A tyrosine, with its broad ring and polar tip, sat on a strand near the start of large ribosomal subunit protein uL23, the target of this work. Around it lay a proline, a loop isoleucine and, on nearby helices, an arginine, a lysine and a second tyrosine. The binder was a nanobody, an antibody domain with three variable loops, CDR1 to CDR3. All structures and effects on binding described here were computed, and none was checked by experiment.

Target sequence: MDAKINYPVISEKAVNMIETQNKITFIVTKDATKPEVKKAVEDRYKVKVEKVNMLRDMNGRKKAIVKLTKEFKASELASKIGMI

Starting nanobody: QVQLVESGGGLVQAGDSLRLSCAASGRTFSNARNGWFRQALGKEREFVAVIMGILGDTYYTDSVKGRFTISRDNAKNTVYLQMNSLKPEDTAVYYCARAEVSRYSSSSGLFDFEYWGQGTQVTVSS

In silico complex, binder last:
């Protein structure tokens, strides 16, 4: 099954949000919706997502800022997938 | 300190497969990010695929999902890109790249890599 998630964002700003806000940022497909991103992240990483915020960067790529529920530390997930 | 050498490029026809290899030598990173980029004539270098983390998690640009597979062999310090169902738009010089996990983009770029190979040409004729 093709996931809506393209790749994680590993900028200083995005990495700072992992530790300070329990959020991981991904570039997603242009047609991705918030519920689809939530499901894709939960299924792929076996976590629970509290909310998803969507925006576009200055190159027109769609970003999803994914906040995990308190039971899941974004820093632990990010370390496992090599973001940090 | 780290040297990357790509191989496996060539001229193929649409629909064919190729496997690129990236052999690394020098300093070894226990938790490095390894990626492939490509640059077509007259275009900017673009992200193709990355393998990263202890789990070997993989990510791909949209245009290659389902056709390309990045993998690694840690014992041989080598990263591979299996390219199936090649299309003329896949024609480019392919570069492998490596970064330590602590490396962050200082700009808003997607990935910031420290070490680059010289590139290998892939040409897909229709």

Numbering runs sequentially along each chain rather than following an antibody scheme. Each design carried one new mutation in the nanobody and was compared with the parent sequence, the best found up to that point.

The first design had serine in place of Tyr59, a CDR2 residue that lay against the target's Asn6, Tyr7, Pro8 and Arg44 and hydrogen-bonded to its Tyr45. Predicted binding was reduced, and the mutation was dropped. The model could not place this nanobody reliably. Serine kept a hydroxyl, but probably lacked the reach and flat surface that the ring had offered.

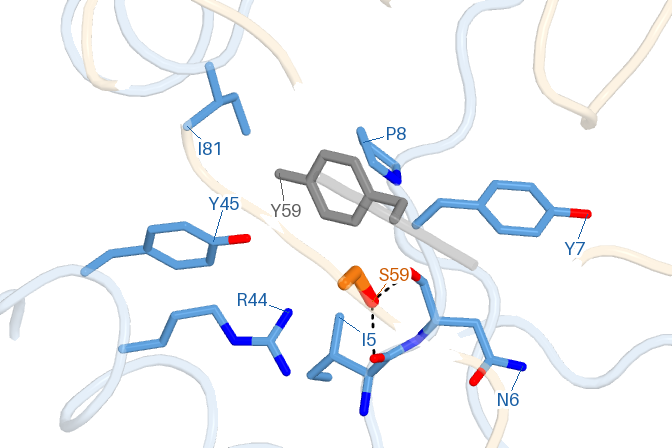
Serine (orange) in place of Tyr59 (gray), with target residues in blue, including Asn6, Tyr7, Pro8, Arg44 and Tyr45. In every panel, a dashed line is a polar contact in that particular model; the text follows the consensus of the predictions, so the two can differ.

In CDR3, Phe111 rested on the target's Tyr7 and Ile10. Isoleucine in its place was predicted to be tolerated, with no gain, so phenylalanine stayed. Ile111 touched only Ile10, and the binder's Lys65 stopped packing against target Asn6. Nonpolar contact with Ile10 was apparently enough in this setting.

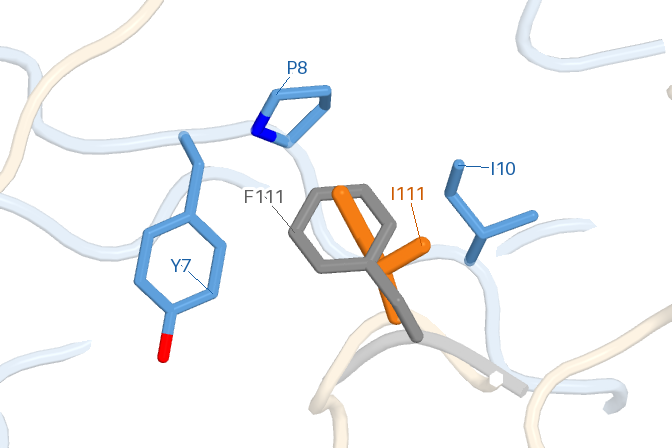
Isoleucine in place of Phe111, beside target Tyr7, Pro8 and Ile10.

Next came serine in place of Leu55, a CDR2 residue that only grazed the target's Lys80. This design underperformed in silico and was set aside. No dependable binding arrangement emerged. So faint a contact did not explain the loss, though leucine may have helped shape the loop.

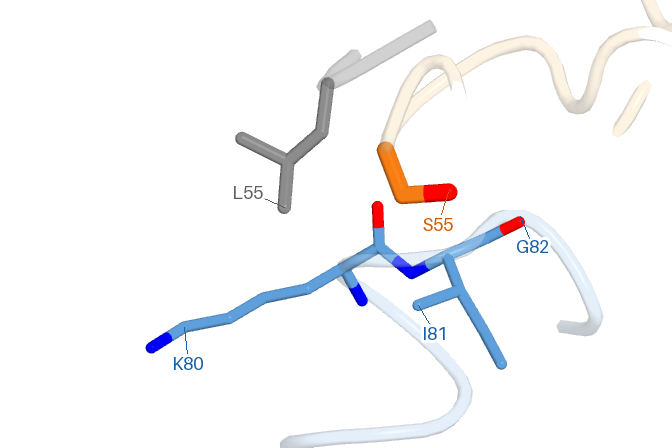
Serine in place of Leu55, overlaid on the parent's pose near target Lys80, Ile81 and Gly82.

Met52, also in CDR2, contacted the target's Ile10, Gly82 and Met83. With tryptophan in its place, the design was superior by the score and became the parent sequence. The nanobody shifted, and the new ring met target Met1, Tyr7, Pro8 and Ile81. The binder's Ile54 gained packing and a backbone hydrogen bond with target Lys80, while its Leu55 reached target Tyr45. Some contacts went, including the bond from binder Arg33 to target Gly82. The large ring probably bridged nonpolar groups on the strand and helix, although the benefit could not be separated from the overall shift.

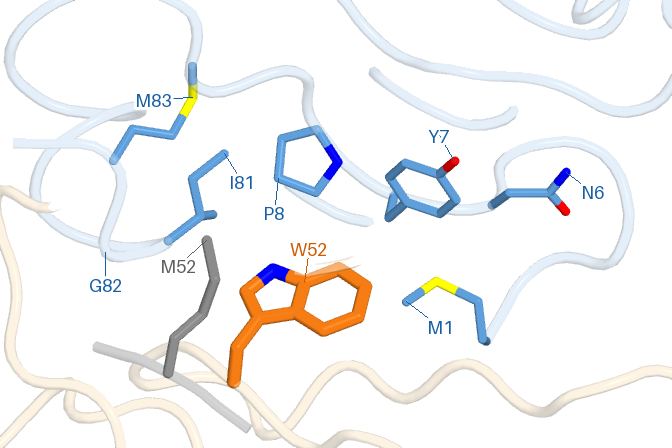
Tryptophan in place of Met52, among target Met1, Tyr7, Pro8, Ile81, Gly82 and Met83.

In this parent, Asp57 of CDR2 formed a salt bridge with the target's Arg44, hydrogen-bonded to its Tyr45, and touched both that ring and Met1. Serine in place of Asp57 was predicted to be severely damaging and was discarded. The nanobody's position became uncertain. A carboxylate can pair with arginine while accepting a bond from tyrosine, a double role that a short, neutral serine was unlikely to fill.

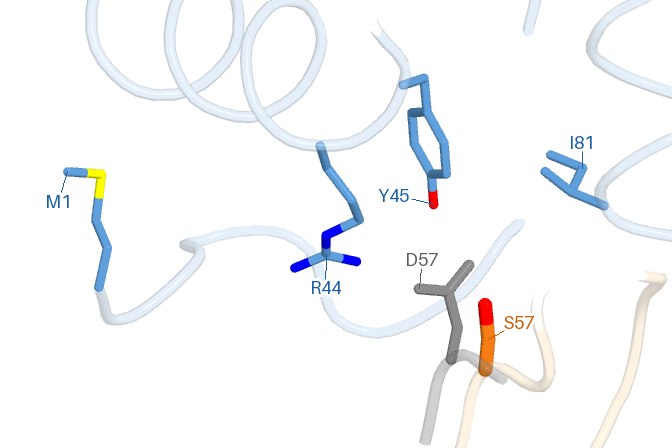
Serine in place of Asp57, near target Met1, Arg44 and Tyr45.

Another design put arginine in place of Tyr59, which by now packed only against the target's Asn6 and Tyr7. It was far inferior by the score, so tyrosine remained. Again the model found no trustworthy placement. Length evidently could not substitute for the ring, and a positive charge may have been an added burden.

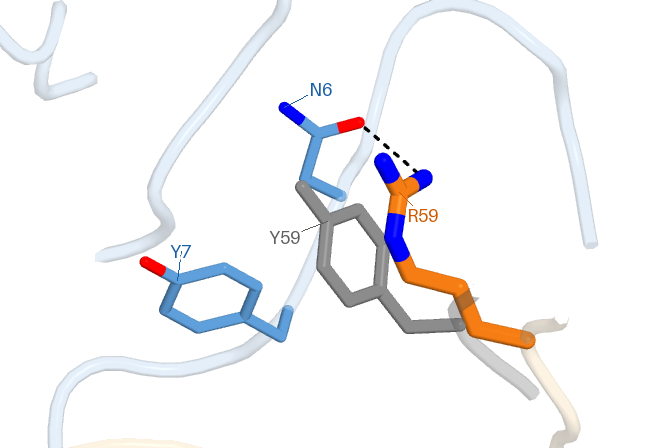
Arginine in place of Tyr59, next to target Asn6 and Tyr7.

Leu110 in CDR3 leaned on the target's Tyr7. Proline in its place was predicted to be advantageous, and this design became the parent sequence. Pro110 kept that contact, while the binder's Arg33 regained its bond to the backbone of target Gly82. Binder Ser105 and Phe111 also gained packing against target Ile10 and Pro8, respectively. Proline restricts the backbone and sits well on aromatic rings, so it may have steadied the loop in a useful shape.

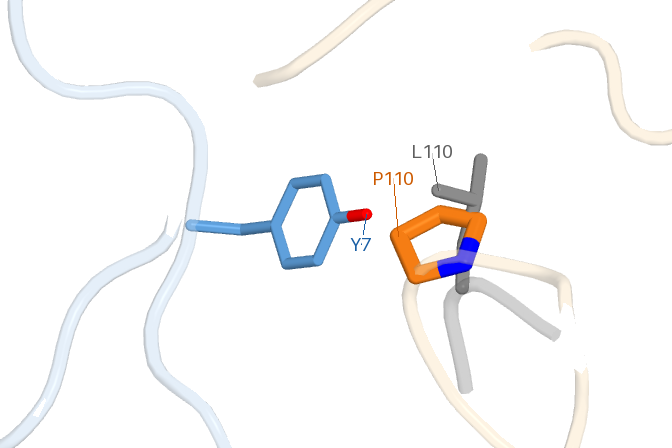
Proline in place of Leu110, against target Tyr7.

Arg33 in CDR1 now lay along the target's Ile10 and hydrogen-bonded to the backbone of Gly82. With lysine in place of Arg33, predicted binding was reduced, and arginine was retained. Lysine made no lasting contact. The binder's Trp52 gained a bond to the backbone of target Ile81, but its Asn31 lost one to target Ser79, and CDR3 lost some packing. Since both residues are positive, arginine's longer reach and flat, multi-donor end were the likely difference.

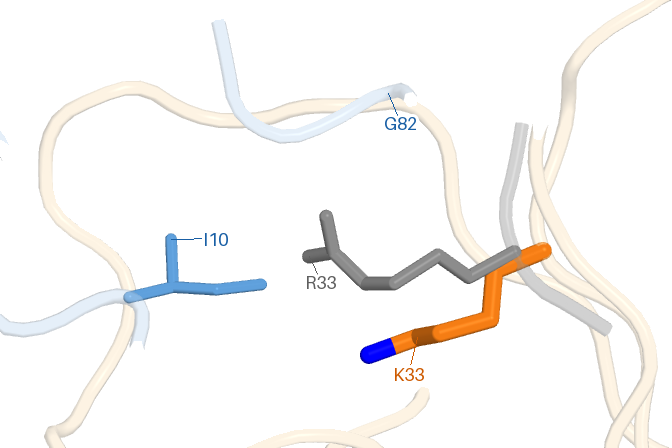
Lysine in place of Arg33, near target Ile10 and Gly82.

Leucine was then tried in place of Phe111, whose ring at this stage spanned the target's Tyr7, Pro8 and Ile10. The design underperformed in silico and was not kept. Leu111 touched only Tyr7. The binder's Ser105 lost its packing and backbone bond with target Ile10, and its Arg33 let go of target Gly82. The tolerated isoleucine had preserved contact with Ile10, suggesting that this contact mattered more than aromaticity, though the two mutations were made in different parents.

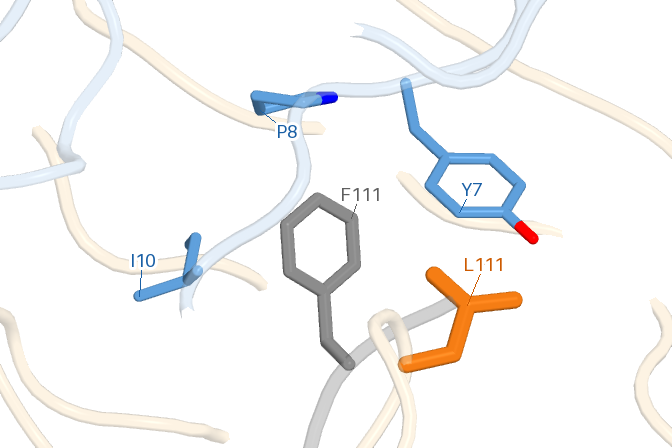
Leucine in place of Phe111, beside target Tyr7, Pro8 and Ile10.

The following design had aspartate in place of Pro110, the CDR3 residue resting on the target's Tyr7. It was inferior by the score, and proline stayed. Asp110 did hydrogen-bond to Tyr7 and form a salt bridge with target Arg61, but the binder's Tyr104, Ser105 and Phe111 each lost a packing contact. The new polar pairings probably did not repay the loss of proline's rigidity and nonpolar surface.

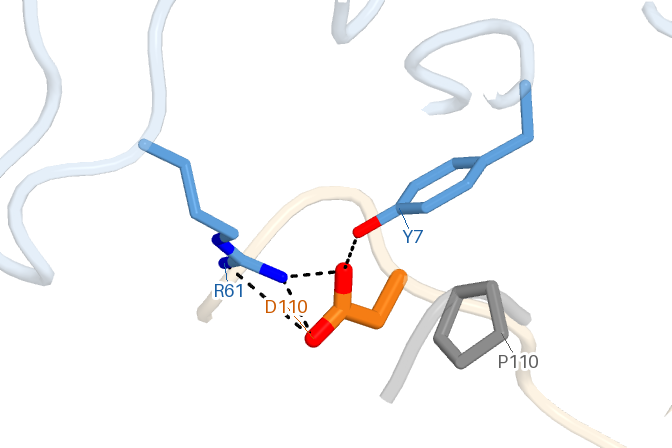
Aspartate in place of Pro110, with target Tyr7 and Arg61.

Val101, near the start of CDR3, touched the target's Gly82 and Ile84. Tyrosine in its place left predicted binding essentially unchanged and was not carried forward. The ring found no stable partner, and the binder's Asn31 and Arg33 lost contacts. Meanwhile its Trp52 bonded to the backbone of target Ile81, and its Tyr104 engaged target Pro8 and Ile10. These gains and losses seemed to cancel.

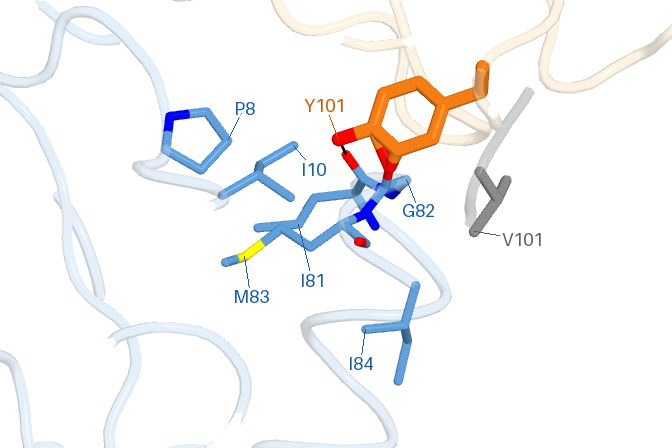
Tyrosine in place of Val101, with target Pro8, Ile10 and Ile81 through Ile84.

Alanine in place of Tyr59 removed the CDR2 ring that lay on the target's Asn6 and Tyr7. Predicted binding was sharply reduced, and the design was abandoned. The model could not settle on a complex, plausibly because a lone methyl group left that stretch of strand uncovered.

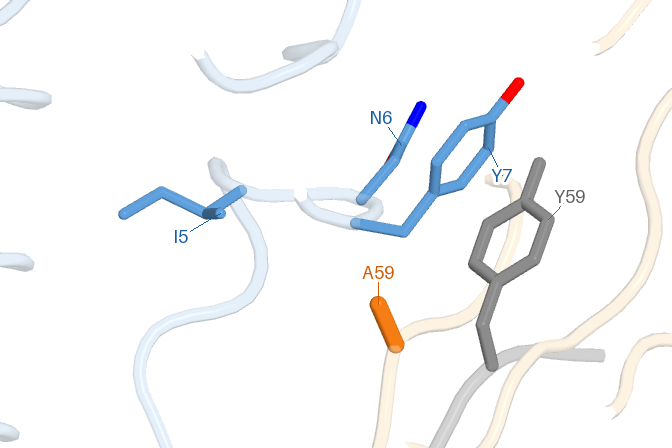
Alanine in place of Tyr59, near target Ile5, Asn6 and Tyr7.

Ile54 of CDR2 packed against the target's Lys80 and shared a backbone hydrogen bond with it. Valine in place of Ile54 was predicted to be tolerated, without an advantage, so the parent sequence stood. Both interactions survived. The bond needed no side-chain atoms, and the slightly smaller branched residue apparently supplied enough packing.

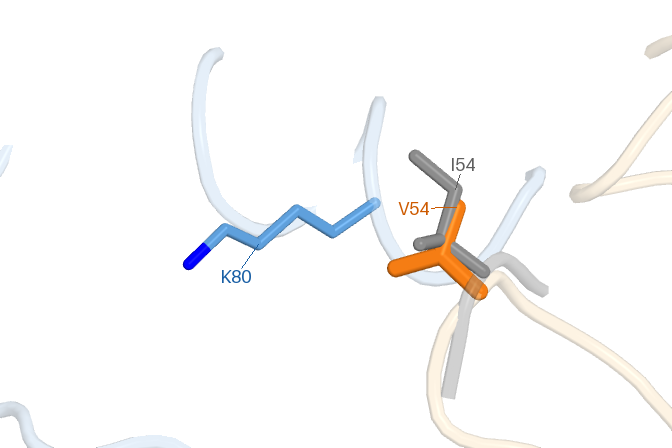
Valine in place of Ile54, alongside target Lys80.

Ser107 in CDR3 made only glancing contact with the target's Arg61. Aspartate in its place was predicted to be damaging and was dropped. Asp107 hydrogen-bonded to target Ser11, bonded through its backbone to Arg61, and formed a salt bridge with target Lys63, while binder Trp52 gained a bond to target Ile81. However, the binder's Arg33 lost both its contacts, and its Tyr104 left target Glu12. Satisfying the new charge may have pulled the nanobody away from more valuable interactions.

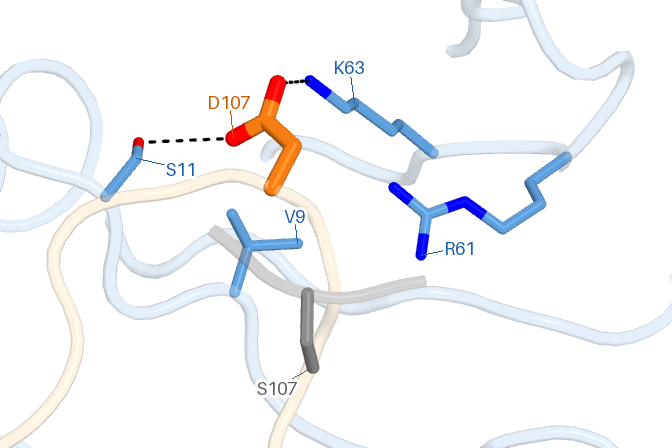
Aspartate in place of Ser107, with the parent overlaid on the new pose near target Ser11, Arg61 and Lys63.

Methionine in place of Tyr59 set a flexible, nonpolar chain where the ring met the target's Asn6 and Tyr7. This design underperformed heavily in silico, and tyrosine was kept. Met59 touched the same two residues, so the contacts alone did not account for the drop. Together with serine, arginine and alanine, it suggested a need for tyrosine's rigid ring, its hydroxyl, or both.

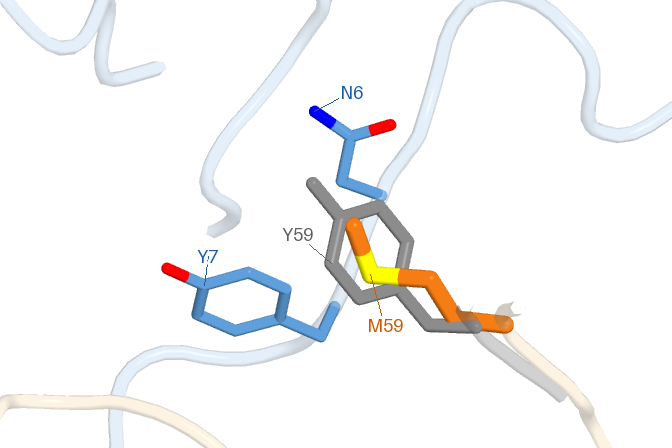
Methionine in place of Tyr59, against target Asn6 and Tyr7.

Tyr104 in CDR3 lay against the target's helical Glu12 and Val15. With leucine in its place, predicted binding was improved, and the mutation was retained. Leu104 kept Glu12 and exchanged Val15 for Ile10, while binder Ser105 lost its packing on Ile10 but kept its backbone bond. The compact, branched side chain probably fitted better against that nonpolar loop residue.

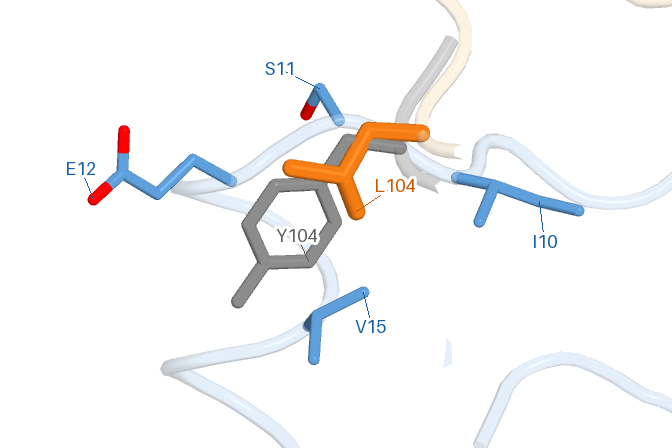
Leucine in place of Tyr104, among target Ile10, Ser11, Glu12 and Val15.

That design was the best overall, combining tryptophan in place of Met52, proline in place of Leu110 and leucine in place of Tyr104. It was far superior to the starting nanobody by the score, although its modelled interface carried only moderate confidence.

Final nanobody: QVQLVESGGGLVQAGDSLRLSCAASGRTFSNARNGWFRQALGKEREFVAVIWGILGDTYYTDSVKGRFTISRDNAKNTVYLQMNSLKPEDTAVYYCARAEVSRLSSSSGPFDFEYWGQGTQVTVSS

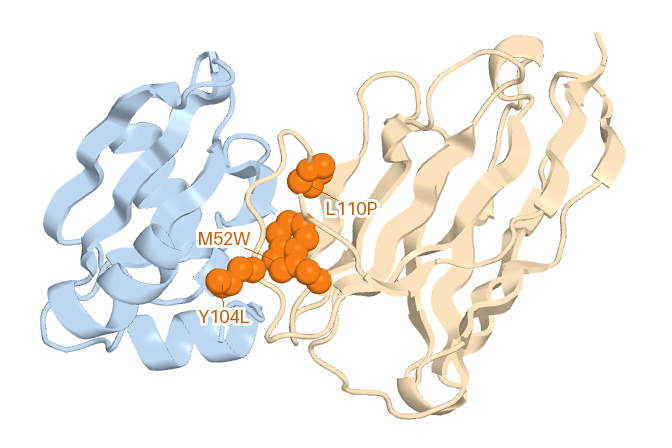
The final complex, with the target in pale blue, the nanobody in pale orange and the mutated side chains as orange spheres.

The predictions favored covering the target's Tyr7, Pro8 and Ile10 with well-shaped, largely nonpolar side chains. On the binder, that meant tryptophan at 52, tyrosine at 59, leucine at 104, proline at 110 and phenylalanine at 111. They also favored two polar anchors: Asp57, paired with target Arg44 and Tyr45, and Arg33, reaching the backbone of target Gly82. Leucine was preferred to serine at binder position 55, and either isoleucine or valine served at 54. Backbone hydrogen bonds to target Ile10, Arg61 and Lys80 completed the modelled interface.

The changes to avoid, by the same predictions, were replacing the binder's Tyr59, trading Asp57 or Leu55 for serine, and putting lysine at 33 or leucine at 111. Aspartate at 107 or 110 was also disfavored despite forming a salt bridge, so a new charge pair was best judged alongside the contacts lost elsewhere.